# Fitting an antibody to an acidic loop on nitrate reductase

Carboxylates and backbone amides are comfortable in water, so an antibody that covers them must offer hydrogen bonds in return. This site on nitrate reductase from a Rhodospirillaceae bacterium sets an acidic loop beside hydrophobic side chains, presenting both kinds of chemistry in a small space.

The target sequence, which may be a single domain: MFSNPKKQNADHTNRVKALVRDIWGIDEGVVIMVSELKCYEDGCPELETVVVLMDEGAQPKTIKINKCLSEIDVKTISSHCPA

The starting antibody Fv: VH: EVKLHQSGAELVNPGASVKISCKAPGYSIFFGAIEWVKQRPGHGLEWIGEIKLRSGRTNYNEKFKDKATFTADTSSNTAYMQLSSLTSDDSAVYYCAKNTLAYWGQGTTVTVSS VL: DIELTQSPSSMYASLGERVTITCKASQDIGEYLNWFQQKPGKSPKTLIYHAEVLKDGVPSRFSGSGSGQDYSLIISSLEFEDMGIYYCLQRYTLPRTFGGGTKLELK

Every structure and outcome here is computed, with no measured affinity behind it. Numbering is sequential along each chain. Antibody residues are marked heavy or light, and all others belong to the target.

## The acidic loop and the target's tail

In round 1, heavy G32F with heavy K52G is likely to be highly beneficial for binding relative to the starting design. Heavy Gly32 only grazes the loop, whereas phenylalanine settles against Trp24, Ile26 and Pro82. Heavy Lys52 rests on Asp27, which its glycine replacement hardly reaches, and heavy Phe31 gains contact with Met54 and Asp55. Buried hydrophobic surface or extra room around Asp27 could explain the gain. This pair becomes the running best.

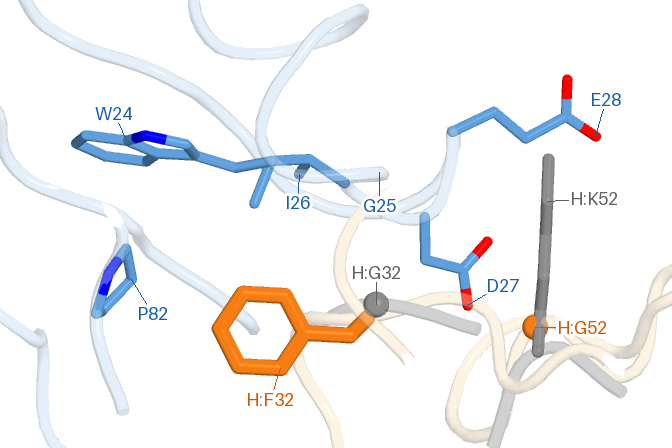
Heavy G32F and K52G near target Trp24, Ile26, Asp27 and Pro82, with old side chains gray, new ones orange and target residues blue. Throughout, dashed lines are the polar contacts of just the one model drawn; a bond that most other predictions lack is treated as absent in the text.

If round 2's heavy A33P, N99W and T100N and light R91F are applied, predicted binding goes down. Proline has no amide hydrogen to donate, and the backbone bond from heavy Ala33 to Gly25 disappears, as does the salt bridge from light Arg91 to Asp22. Heavy Trp99 covers Cys81, Pro82 and Ala83 but gives up a hydrogen bond to Pro82. These losses may outweigh the new contacts, and the set is dropped.

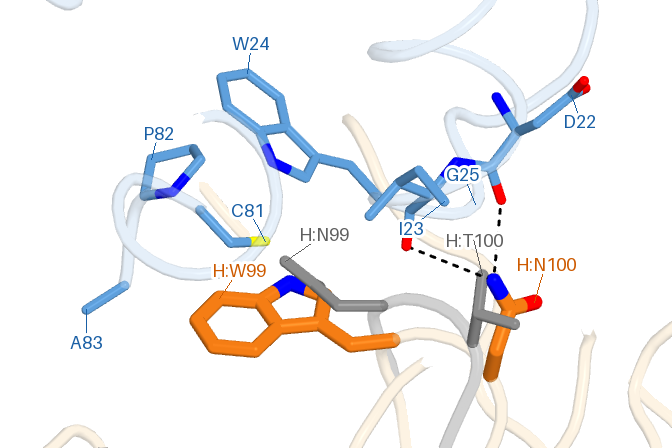
Heavy N99W and T100N beside target Asp22, Ile23, Cys81 and Pro82.

The bottom line on round 3, heavy R54H, N99M and T100M with light H50I, is much poorer predicted binding. Heavy His54 hydrogen-bonds to Asp55 where arginine makes a salt bridge, and light Arg91 loses its bridge to Asp22. The methionines add packing but forfeit hydrogen bonds to the Pro82 and Ile23 backbones, plausibly a poor trade against such polar groups. The running best stands.

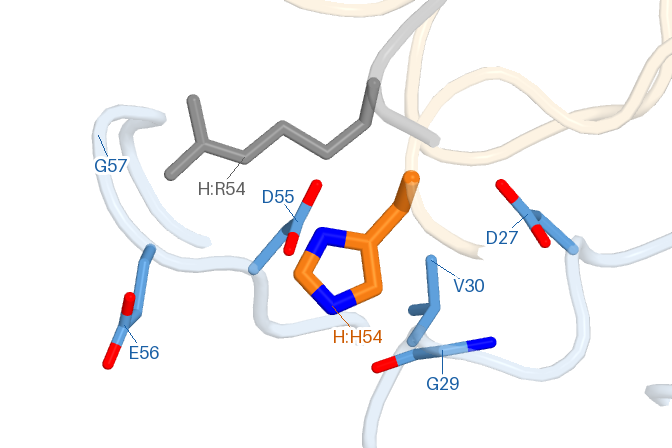
Heavy R54H beside target Asp27, Gly29 and Asp55.

## The heavy-chain loops and the light-chain framework

Round 4's variant, heavy F30Y and R57K with light Y49R, shows a gain in predicted affinity. Heavy Phe30 scarcely meets the target, but tyrosine, with its added hydroxyl, hydrogen-bonds to Asp55 and lies against Gly57 and Ala58. Heavy Lys57 preserves the salt bridge to Glu28, while light Arg49 exchanges contact with Ser78 for a bond to the Ile23 backbone. The new tyrosine is an appealing explanation, though it is not tested alone. All three substitutions carry forward.

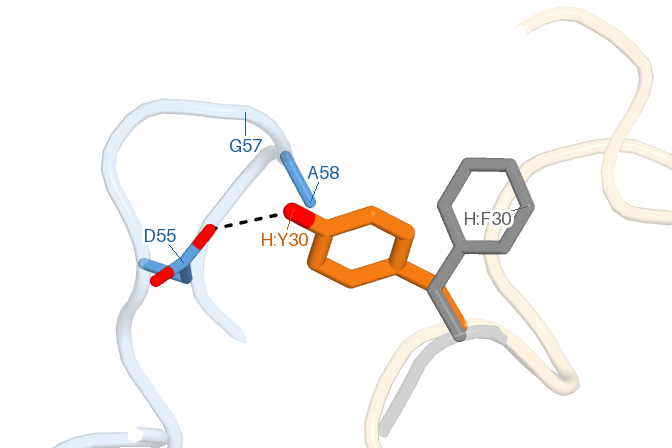
Heavy F30Y beside target Asp55, Gly57 and Ala58.

With heavy F31H and T100W and light Y32R in round 5, affinity will probably decrease. Heavy Phe31 nestles among Val30, Leu53, Met54, Ala58 and Lys61. Histidine finds new bonds to the target backbone, but its packing shrinks to Val30 and Leu53, suggesting that this patch prefers a nonpolar ring. Neither heavy Trp100 against Ile23 and Gly25 nor a salt bridge from light Arg32 to Asp22 rescues the variant, which is set aside.

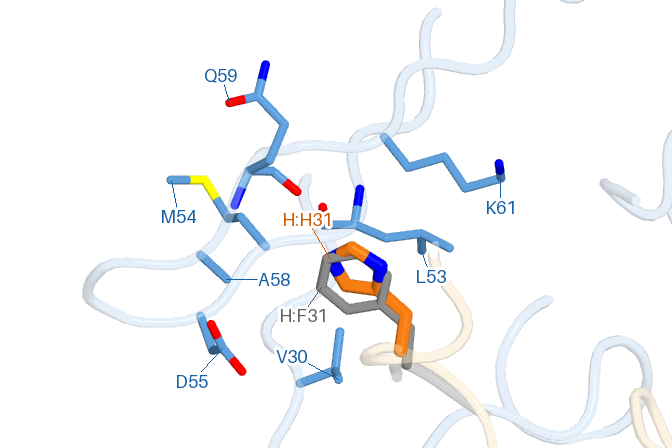
Heavy F31H among target Val30, Leu53, Met54 and Lys61.

The modelled outcome of round 6, heavy N99Q with light R49V, is a less stable complex. Heavy Gln99 keeps asparagine's contacts with Cys81 and Pro82. Light Val49 touches Ser78 in place of arginine's bond to Ile23, and light Arg91 loses packing against Asp22. These modest shifts do not clearly explain the decline, and neither substitution is kept.

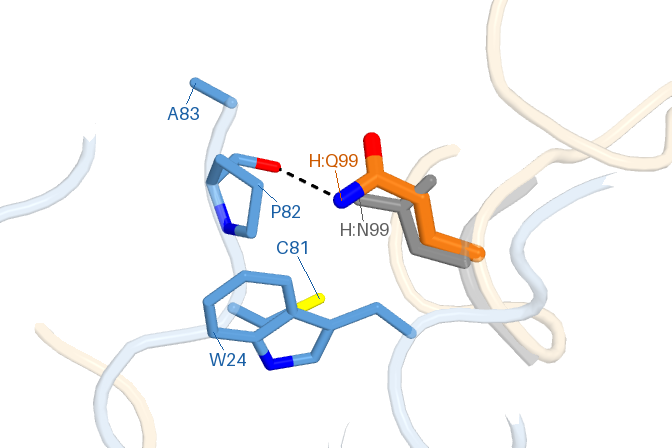
Heavy N99Q beside target Trp24, Cys81 and Pro82.

In round 7, heavy F32D and Y103F with light R49S are likely to be about neutral for binding, so the running best stays. Heavy Asp32 abandons the ring's contacts with Trp24, Ile26, Leu53 and Pro82, light Ser49 loses the Ile23 bond, and heavy Phe103 sits on Pro82 and Ala83 as tyrosine does. Heavy Asn99 shifts its hydrogen bond from Pro82 to Trp24. Unless something compensates, heavy Phe32 appears to matter less than its snug fit suggests.

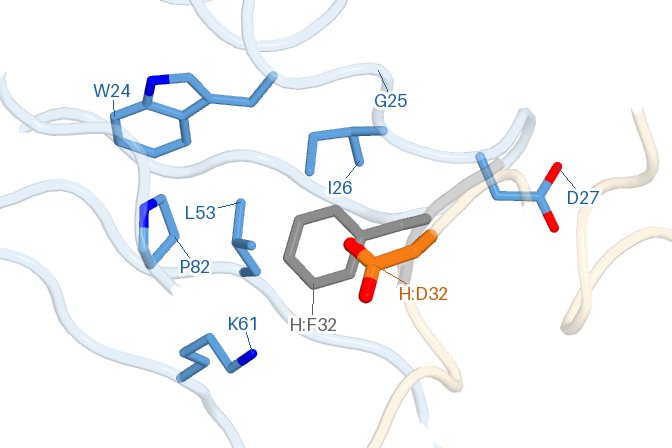
Heavy F32D among target Trp24, Ile26, Leu53 and Pro82.

If heavy L53P and K98V are applied in round 8, predicted binding stays roughly flat. Heavy Pro53 leans on Asp27 where leucine offers a backbone hydrogen bond, and heavy Val98 drops lysine's bond to Ala83. Heavy Tyr30 also loses its bond to Asp55, but new contacts from heavy Asn99 and heavy Thr100 to Trp24 may balance the account. The pair is not adopted.

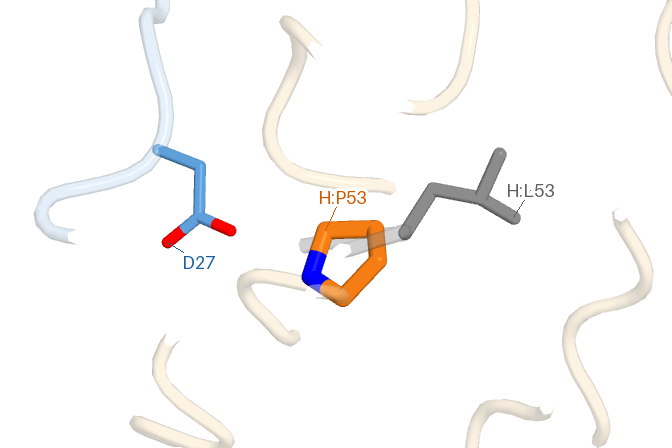
Heavy L53P beside target Asp27.

## The charged edges of the site

For round 9, heavy I29L and R54S with light G30D and R49Y, the bottom line is improved predicted binding. Heavy Ser54 replaces arginine's salt bridge to Asp55 with a hydrogen bond and tucks against Asp27, keeping its backbone bond there. A small hydroxyl may fit well between these carboxylates. Light Tyr49 returns to Ser78, while heavy 29 and light 30 make no lasting contact before or after. Glu28 gains a bond from heavy Asn59 but also approaches the like-charged heavy Glu50. No substitution earns sole credit, and all four enter the running best.

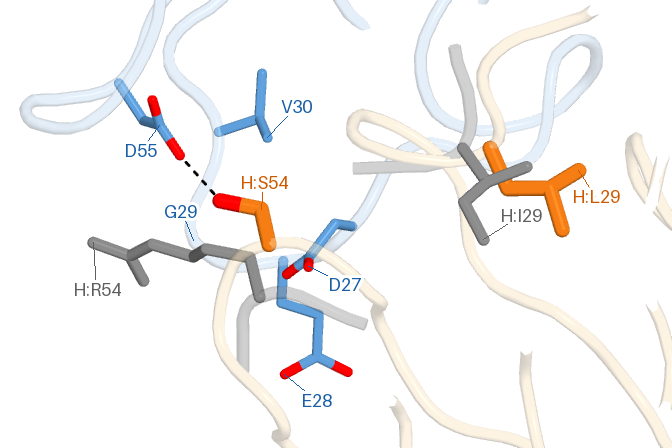
Heavy R54S and I29L, shown with target Asp27, Glu28 and Asp55.

Round 10's variant, light Y32K with light R91Y, shows essentially no change in computed affinity. The salt bridge to Asp22 passes from light Arg91 to light Lys32, and light Tyr91 rests against that aspartate. One cation may stand in for the other, although several polar contacts elsewhere are lost. The running best is unchanged.

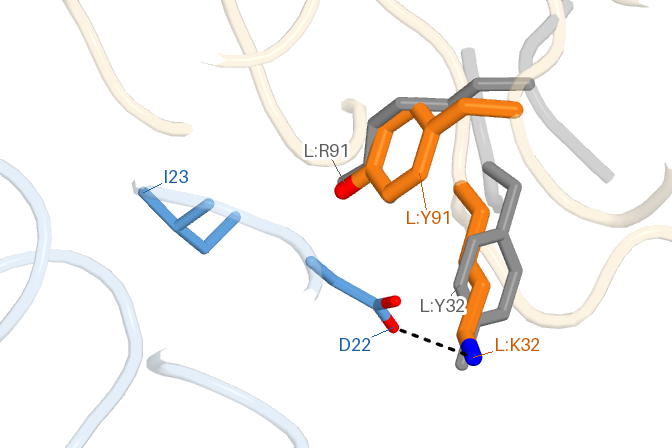
Light R91Y and Y32K beside target Asp22 and Ile23.

With heavy T100N and light Y32K and Y92E in round 11, affinity will probably fall. Heavy Asn100 keeps threonine's bond to the Asp22 backbone and also reaches Ile23. With light Arg91 still present, light Lys32 forms no salt bridge, and light 92 stays clear of the target. Lost contacts with Trp24, Val74 and Lys75 may contribute, but the cause is unclear. The set is discarded.

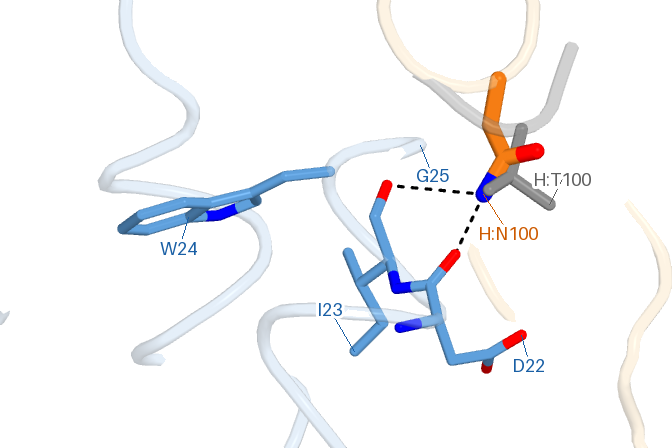
Heavy T100N beside target Asp22, Ile23 and Trp24.

## The strand surface and its neighbouring loops

Round 12, heavy Y30D and F31N with light L54Y, is predicted to destabilize the complex. Heavy Asp30 loses tyrosine's hold on Asp55 and Ala58 and brings negative charge to an acidic region. Heavy Asn31 bonds to Asp55 but retains only Leu53 from the ring's packing, and light Tyr54 loses leucine's backbone bond to Lys75. Reduced aromatic coverage is a plausible cause, and nothing carries forward.

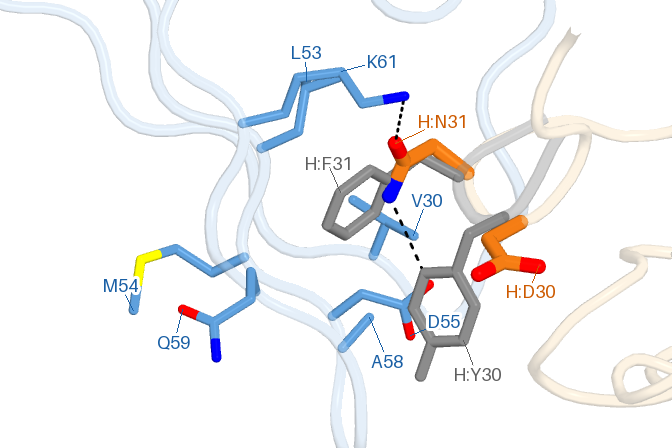
Heavy F31N and Y30D near target Val30, Leu53, Asp55 and Ala58.

In round 13, heavy A33Y, G52P and L53I with light H50K are likely to be strongly detrimental to binding. Heavy Tyr33 keeps the Gly25 backbone bond, but both it and heavy Pro52 now press against Asp27. Heavy Ile53 loses leucine's backbone bond to that residue, and heavy Tyr30 lets go of Asp55. Light Lys50 touches Val74 as histidine does. Crowding around the acidic loop may be responsible, and the running best holds.

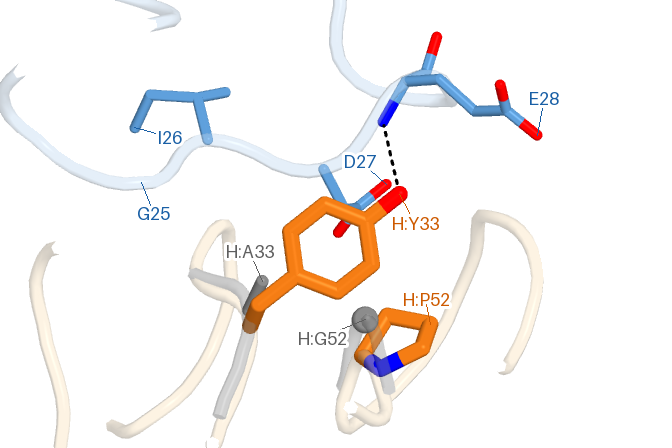
Heavy A33Y and G52P beside target Gly25, Ile26, Asp27 and Glu28.

If round 14's heavy F31K and light Y32N and D56N are applied, expected binding goes down sharply. Heavy Lys31 keeps the backbone bond to Asp27 but none of phenylalanine's packing. Light Asn56 cannot sustain aspartate's salt bridge to Lys75, and light Asn32 loses an already faint contact. Giving up hydrophobic cover and a charge pair together probably explains the drop, and the variant is rejected.

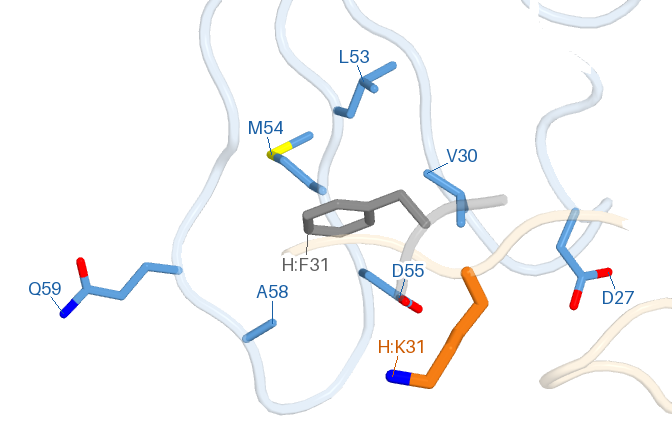
Heavy F31K near target Asp27, Val30, Leu53 and Met54.

The bottom line on round 15, heavy Y30S and F31V with light R91Y, is poorer predicted binding. Heavy Val31 still meets Val30, Leu53 and Lys61 but misses Met54, and heavy Ser30 seems too short to reproduce tyrosine's bond to Asp55. The light-chain salt bridges to Asp22 and Lys75 also vanish, so the cost may be shared between chains. These substitutions are left behind.

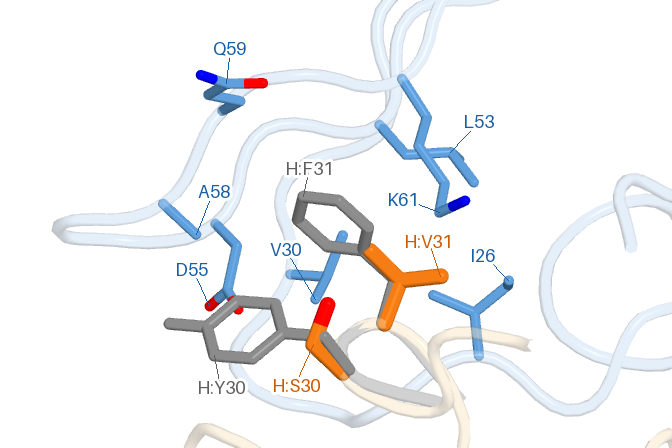
Heavy F31V and Y30S near target Val30, Leu53, Asp55 and Lys61.

## The whole interface

The best design overall comes from round 9, with a confidently modelled interface and far better predicted binding than the start. It carries heavy I29L, F30Y, G32F, K52G, R54S and R57K, plus light G30D.

Its sequence: VH: EVKLHQSGAELVNPGASVKISCKAPGYSLYFFAIEWVKQRPGHGLEWIGEIGLSSGKTNYNEKFKDKATFTADTSSNTAYMQLSSLTSDDSAVYYCAKNTLAYWGQGTTVTVSS VL: DIELTQSPSSMYASLGERVTITCKASQDIDEYLNWFQQKPGKSPKTLIYHAEVLKDGVPSRFSGSGSGQDYSLIISSLEFEDMGIYYCLQRYTLPRTFGGGTKLELK

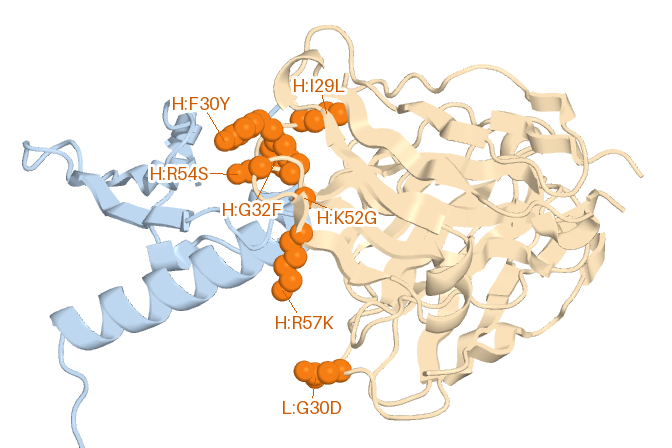
The final complex, with the target pale blue, the antibody pale orange and side chains that differ from the start as orange spheres.

Because substitutions arrive in groups, preferences at single positions remain inferences. The predictions favor phenylalanine at heavy 31 over Val30, Leu53, Met54 and Lys61, with tyrosine at heavy 30 reaching Asp55. They favor small residues at heavy 33 and 52, leaving room for backbone groups and the serines at heavy 54 and 55 to hydrogen-bond with Asp27. Compact polar residues, heavy Asn99 and heavy Thr100, suit the nearby target backbone. Around the edge, heavy Lys57 pairs with Glu28, light Asp56 with Lys75, and a light-chain cation with Asp22.

Heavy 32 and light 49 look more tolerant, and Asp55 does not appear to need a salt bridge. What the predictions discourage is a smaller or more polar replacement for heavy Phe31, a short side chain at heavy 30, added bulk around Asp27 or at heavy 99 and 100, and leaving Asp22 without a positive partner.